The target is SsrA-binding protein.

Target sequence: MPKGSGKVLSQNKKANHDYFIEETYETGIVLQGTEIKSIRAGRVNLKDSFAKIERGEVFLHNMHVSPYEQGNRYNHDPLRTRKLLMHRKEINKLIGLTKEKGYSLVPLKLYLKNGFAKVLLGLGKGKKNYDKREDLKRKDAKREIERAFRDSQKGF

Starting minibinder: MLSKEEKEKAKEALKPLKEELEERVDALIENKPKKEHKKAVKEYIDNSKDLAKDVLVDQLSEELGASKKDLKKIFDKIYKKHEKEILKEVE

Here is the predicted structure of the unmutated complex.
């Protein structure tokens, strides 16, 4: 199955507005059992989430997973930091890129593939950090970037 | 109760499950000291089971028209077999 293919559970639509995405990486995610029902129901919010590389591992911050059952005390911190699973060669490449040129790692979507939850990470630059010439060019291309992002999500 | 044909179809449909587990386990342990591998792999596989079970049993029940109760039993058996095989490869 192609990278990023599967049933989409949550989409980070803001990421396309805030970043120019240059590359994507399919990652695994380490979850707690208490999160499973909410994850499957898509009660996940990726807005303003981000990934960072810490001590050679990749961590997803600010992904919100809601309590599943109303009236029950939930067993997980909804905003707990979660580990993403990537191969070492990919992590090493990303360490250089994120330190070097203002690249950020942003989750683009959470999806199911073969019964496993996966996160598609985008490597991107924030649009606010570009100079005026680049900003003018990117305003014209902005709709095409958003369309390409949406089209890559529709192939599931 | 699943027929022989239904059991074979379920086993075939669950074959990608082992491959996916192996890929995720490989990524999990690349960044850990060897002494932590077995515990980390077991925890990951155990924690991954419920989501995979819910999703794949629903898909198989719809495709085969078979009882979810019976499909859950064969899922558990196959999943445990895959876990044992993967843990053997991890020292």
């Amino acid at each position: 199955m192609p990278k990023g293919s599967g049933k989409v559970l949550s989409q980070n639509k803001k990421a396309n507005h805030d970043y120019f995405i240059e590359e994507t990486y399919e990652t695994g995610i380490v979850l707690q059992g208490t999160e499973i029902k909410s994850i499957r129901a898509g009660r996940v919010n990726l807005k303003d989430s981000f990934a960072k590389i810490e001590r050679g591992e990749v961590f997803l911050h600010n992904m919100h997973v809601s309590p599943y059952e109303q009236g029950n005390r939930y067993n997980h911190d909804p905003l707990r930091t979660r580990k993403l699973l990537m191969h070492r060669k990919e992590i090493n490449k990303l360490i250089g890129l994120t330190k070097e040129k203002g690249y950020s790692l942003v989750p683009l979507k959470l999806y199911l593939k073969n019964g496993f939850a996966k996160v598609l990470l985008g490597l991107g630059k924030g649009k606010k950090n570009y100079d005026k010439r680049e900003d003018l060019k990117r305003k014209d291309a902005k709709r095409e970037i958003e369309r390409a992002f949406r089209d890559s999500q529709k192939g599931f | 109760m699943l027929s022989k044909e239904e059991k074979e179809k379920a086993k075939e449909a669950l074959k990608p499950l082992k491959e996916e587990l192996e890929e995720r386990v490989d990524a999990l342990i690349e960044n850990k000291p060897k002494k932590e591998h077995k515990k980390a792999v077991k925890e990951y596989i155990d924690n991954s089971k419920d989501l995979a079970k819910d999703v794949l049993v629903d898909q198989l029940s719809e495709e085969l028209g078979a009882s979810k109760k019976d499909l859950k039993k064969i899922f558990d058996k196959i999943y445990k077999k895959h876990e044992k095989e993967i843990l053997k490869e991890v020292e």

All structures and binding effects here are predictions and may be mistaken.

## Step 1: E20Y + L51M

Q: Does E20Y + L51M affect how the binder binds the target?

A: It seems to: predicted binding is far weaker than for the starting design, our reference. There, binder E20 in helix 1 lies against target F116 and forms a salt bridge with K118, while binder L51 in helix 2 nestles among target I36, R40, L112 and A117. The variant cannot be placed reliably on the target, and neither mutation can be blamed alone.

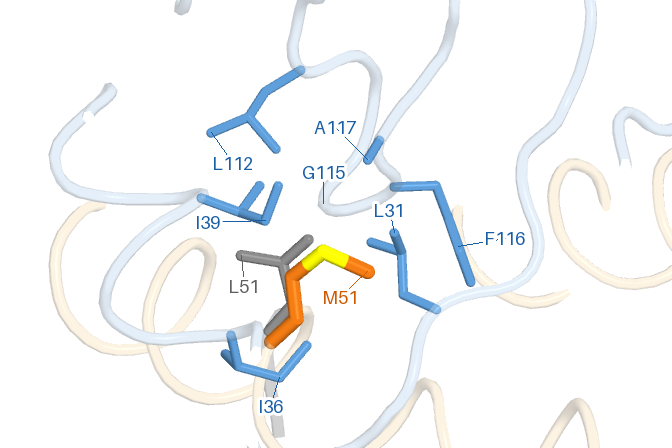
L51M, overlaid on the reference pose near target I36, L112 and A117, with the old side chain gray, the new one orange and target residues blue. Throughout, dashed lines are the polar contacts of just the one model drawn; the text goes by what most predictions agree on, which may be fewer bonds.

## Step 2: P16H

Q: What does P16H mean for target engagement?

A: Probably weaker engagement, so proline stays. This helix 1 residue only grazes target N114, and histidine makes no lasting contact. So small a difference hardly explains the decline.

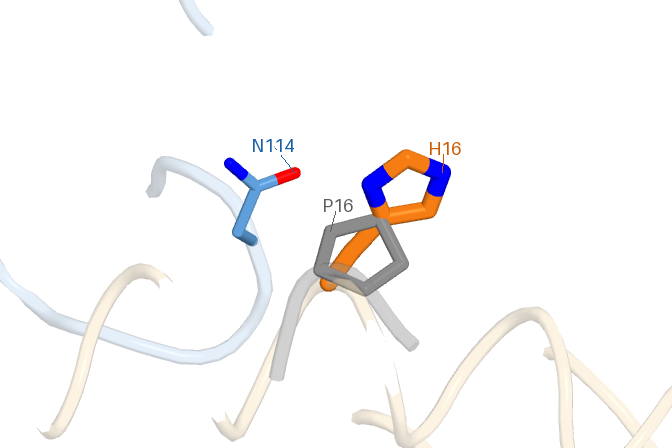
P16H, shown with target N114.

## Step 3: D54L

Q: Can we order D54L without worrying about losing binding?

A: No, binding likely drops, so we keep aspartate. Binder D54 in helix 2 holds target R40 through a salt bridge and a backbone hydrogen bond. Leucine still touches R40 but loses both, suggesting that packing cannot replace these polar interactions.

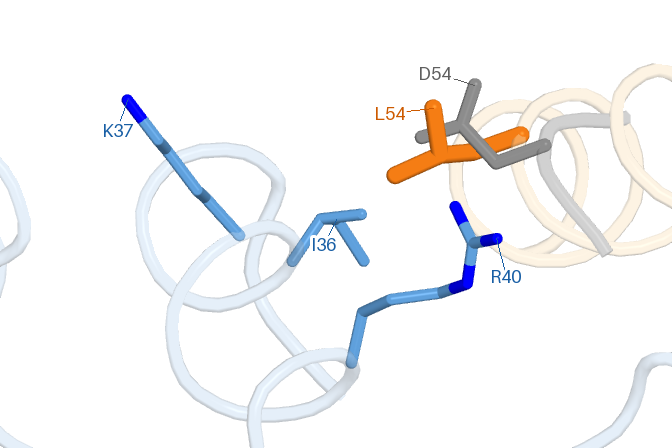
D54L beside target I36, K37 and R40.

## Step 4: L51V

Q: May I ask whether L51V is bad news for binding?

A: Yes, it is predicted to be, and leucine stays. The shorter valine keeps target I36 and picks up L31, but gives up R40, L112 and A117. Neighbouring binder A52 also loses its backbone hydrogen bond with target G115. Leucine's reach may help seat this part of helix 2.

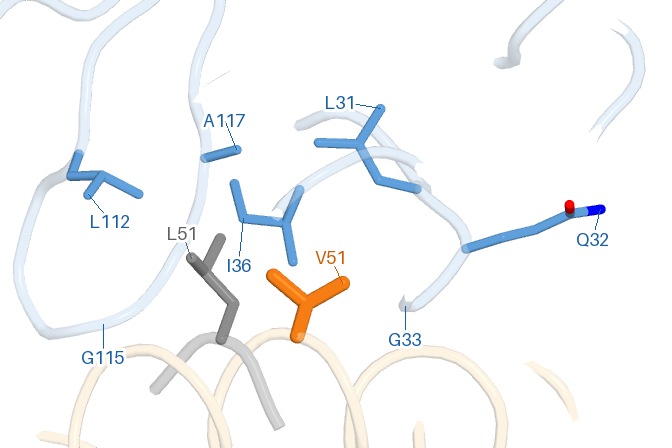
L51V with target L31, I36, L112, G115 and A117.

## Step 5: L28T + A52T

Q: Will the target be bound less tightly after L28T + A52T?

A: Yes, far less tightly in the prediction, with no dependable binding arrangement. In the reference, which stands, binder L28 rests on target L85, and binder A52 meets target G115 backbone to backbone. A branched threonine might crowd that close approach, though the mutations are not tested separately.

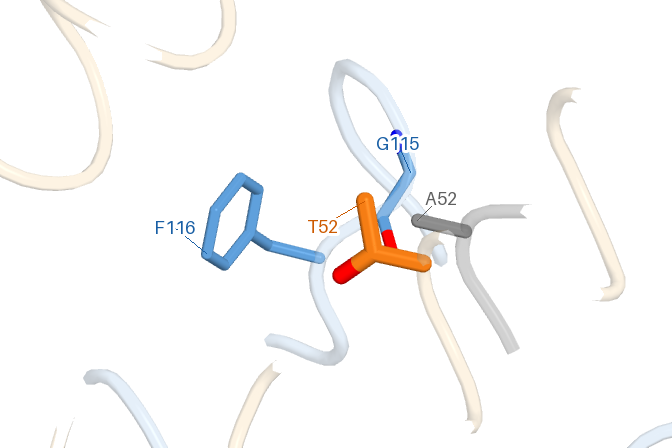
A52T next to target G115 and F116.

## Step 6: L17E + L51F

Q: Does binding rise after L17E + L51F?

A: No, predicted binding falls sharply, the binder's placement becomes uncertain, and both mutations are dropped. Glutamate puts a charge where binder L17 meets the ring of target F116, while phenylalanine adds bulk where binder L51 fits near target I36 and L112. Either could be responsible.

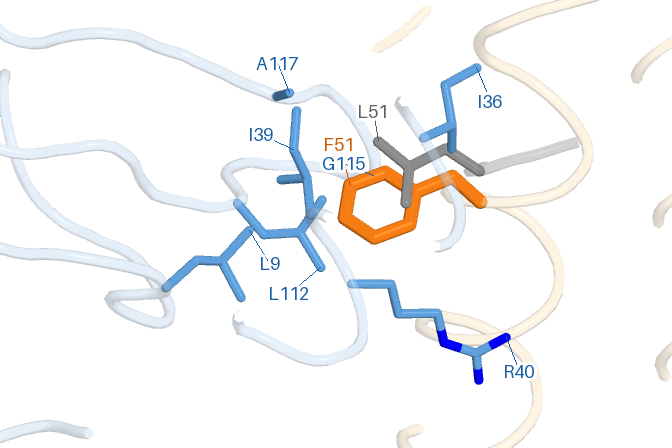
L51F with target I36, I39, R40, L112 and A117.

## Step 7: E23T + N31K

Q: Does E23T + N31K make a difference to binding?

A: It seems to: modelled binding weakens, so the reference holds. Binder position 23 only brushes target H87 either way. In the binder's loop, K31 settles against target G56 and E57 but brings a positive charge near R88, a possible repulsion. Binder E30 gains a salt bridge with target R88, yet loses hydrogen bonds to H87 and the R88 backbone.

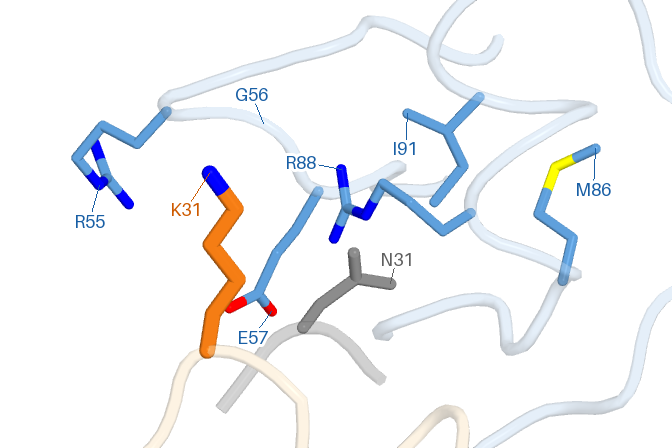
N31K near target G56, E57 and R88.

## Step 8: P16L + L56K

Q: What consequence would you predict for target engagement after P16L + L56K?

A: Probably stronger engagement, and this becomes the reference. Binder L16, like proline, only skims target N114, but binder K56 now lies against that residue. In helix 1, E20 gains contact with target K118, and binder R24 hydrogen-bonds to the backbone of target L85. Lysine may suit the polar loop, or removing proline may steady the helix; the credit cannot be divided.

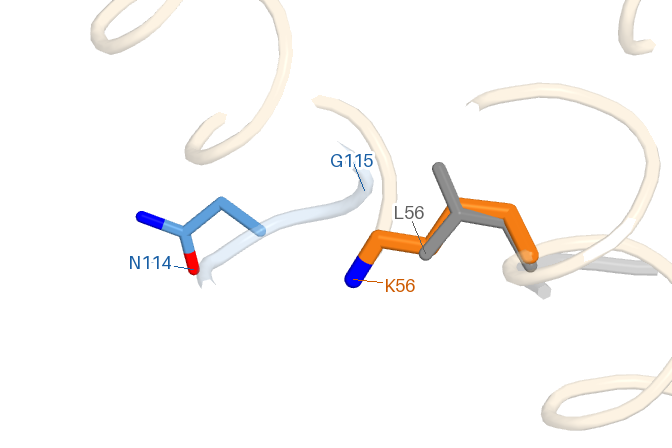
L56K beside target N114 and G115.

## Step 9: V55T

Q: Is V55T safe to order without losing binding?

A: No, binding likely drops steeply, and valine stays. Binder V55 in helix 2 sits against target R40, L112 and G115; with threonine, no convincing complex emerges. The side chains are similar in shape, so the cost plausibly comes from burying a hydroxyl where a methyl group was.

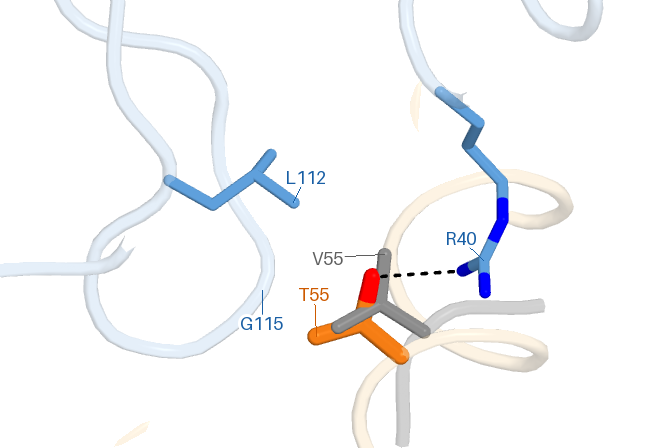
V55T with target R40, L112 and G115.

## Step 10: K7L

Q: If you don't mind my asking, is K7L bad news for binding?

A: Yes, predicted binding is weaker, so lysine remains. Neither residue at this helix 1 position makes steady contact with the target. Hydrogen bonds from binder R24 to target L85 and from the binder's E30 backbone to target R88 disappear, but the contacts do not show why.

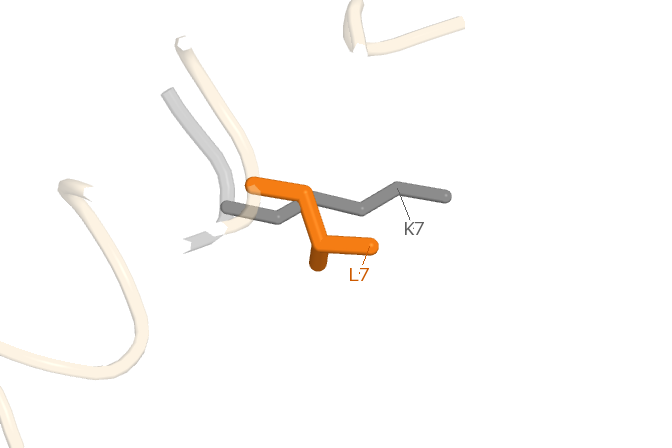
K7L, with no target residue close enough to draw.

## Step 11: L16A + D54L

Q: Will L16A + D54L leave the target less tightly bound?

A: Yes, the computed hold is far looser, with no trustworthy placement, and the reference stands. Binder L16 scarcely reaches target N114, whereas binder D54 pairs with target R40. D54L was already unfavorable alone, so it probably contributes, though alanine may add to the loss.

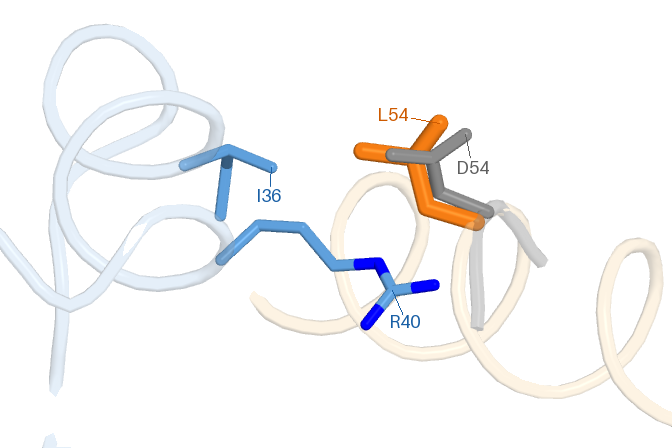
D54L near target I36 and R40.

## Step 12: L17M

Q: Can you determine whether binding rises after L17M?

A: Yes, it is predicted to rise, giving a new reference. Methionine, like leucine, lies on target F116. Its flexible chain may fit the ring more comfortably, but the contacts do not explain the gain: binder R24 loses its hydrogen bond to target L85, and binder A52 and K56 lose packing against target G115 and N114, respectively.

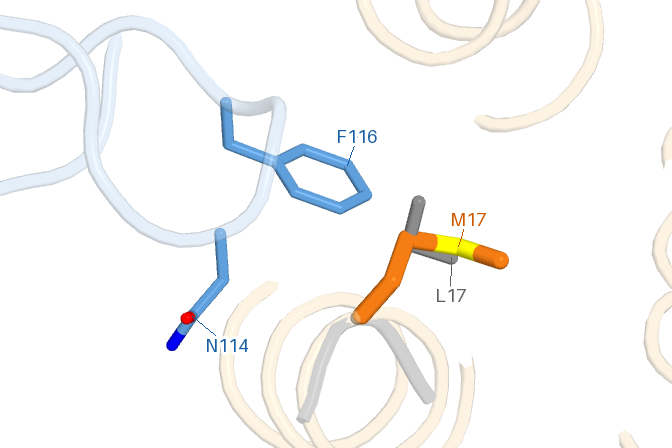
L17M beside target N114 and F116.

## Step 13: A27M + D58E

Q: Tell me, does A27M + D58E affect binding?

A: It doesn't appear to: the prediction is about level, so neither mutation is kept. Binder M27 in helix 1 adds target M86 to alanine's contacts with L85 and H87, while binder E58 preserves the salt bridge to target R40. Elsewhere, binder R24 gains contacts as E20 and L21 lose some, perhaps balancing out.

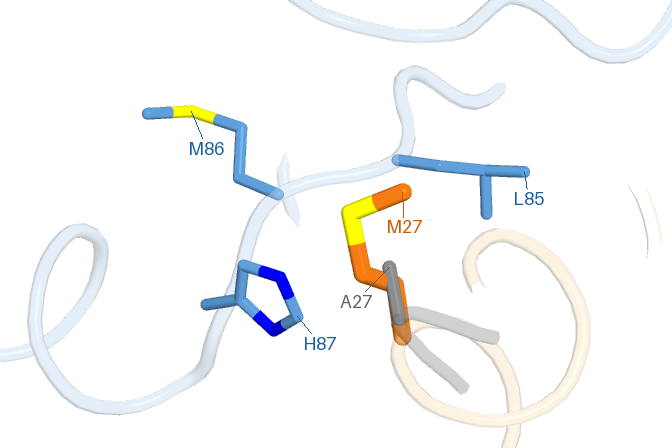
A27M against target L85, M86 and H87.

## Step 14: Y44F

Q: What should we expect of target engagement after Y44F?

A: Probably much weaker engagement, so tyrosine stays. Both rings reach from helix 2 to target V30 and L85, but with phenylalanine, binder A27, E30 and N31 lose interactions with target H87, R88 and M86, respectively. The hydroxyl may help position that region, although no direct target contact accounts for its importance.

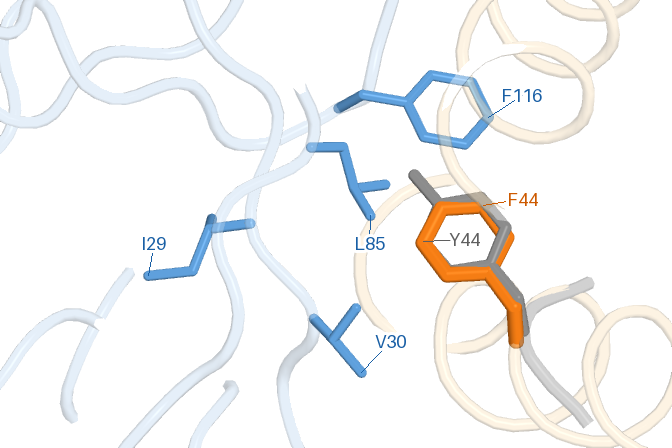
Y44F with target I29, V30, L85 and F116.

## Step 15: R24D + L28H

Q: Will the target be held less tightly after R24D + L28H?

A: No, more tightly according to the prediction, and both mutations are kept. Binder R24 places a positive charge near target K118, whereas D24 forms a salt bridge with it and touches L85. Binder H28 keeps leucine's contact with target L85 and adds hydrogen bonding to K83. Binder E20 gains a salt bridge with target K113, though it nears the negative E26. Better charge matching and new hydrogen bonds could both help, but neither mutation is isolated.

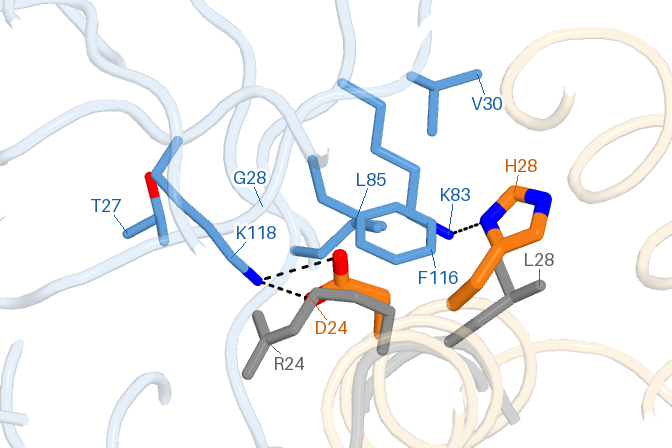
R24D + L28H with target K83, L85 and K118.

## What the target wants

The best design overall carries P16L + L17M + R24D + L28H + L56K and is predicted to bind far better than the start.

Final sequence: MLSKEEKEKAKEALKLMKEELEEDVDAHIENKPKKEHKKAVKEYIDNSKDLAKDVKVDQLSEELGASKKDLKKIFDKIYKKHEKEILKEVE

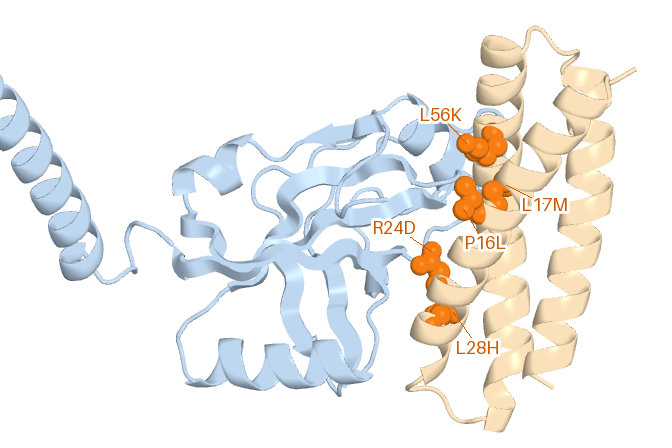
The whole final complex, with the target pale blue, the binder pale orange and side chains that differ from the start as orange spheres.

The predictions favor a largely nonpolar centre: binder L21 on target F116, tyrosine at 44 on target V30 and L85, and leucine at 51 and valine at 55 against target R40 and L112. Methionine is preferred at 17, and a small A52 sits close to the backbone of target G115.

Around that centre, they favor acidic binder residues facing the target's positive charges: E20 and D24 toward K118, and D54 and D58 toward R40. Binder H28 and E30 hydrogen-bond to target K83 and H87, respectively, while binder K56 lies along target N114.

They argue against shortening binder L51, making V55 polar, replacing D54 with leucine or removing the Y44 hydroxyl. Methionine and phenylalanine at 51 also look risky, though each appears only alongside another mutation.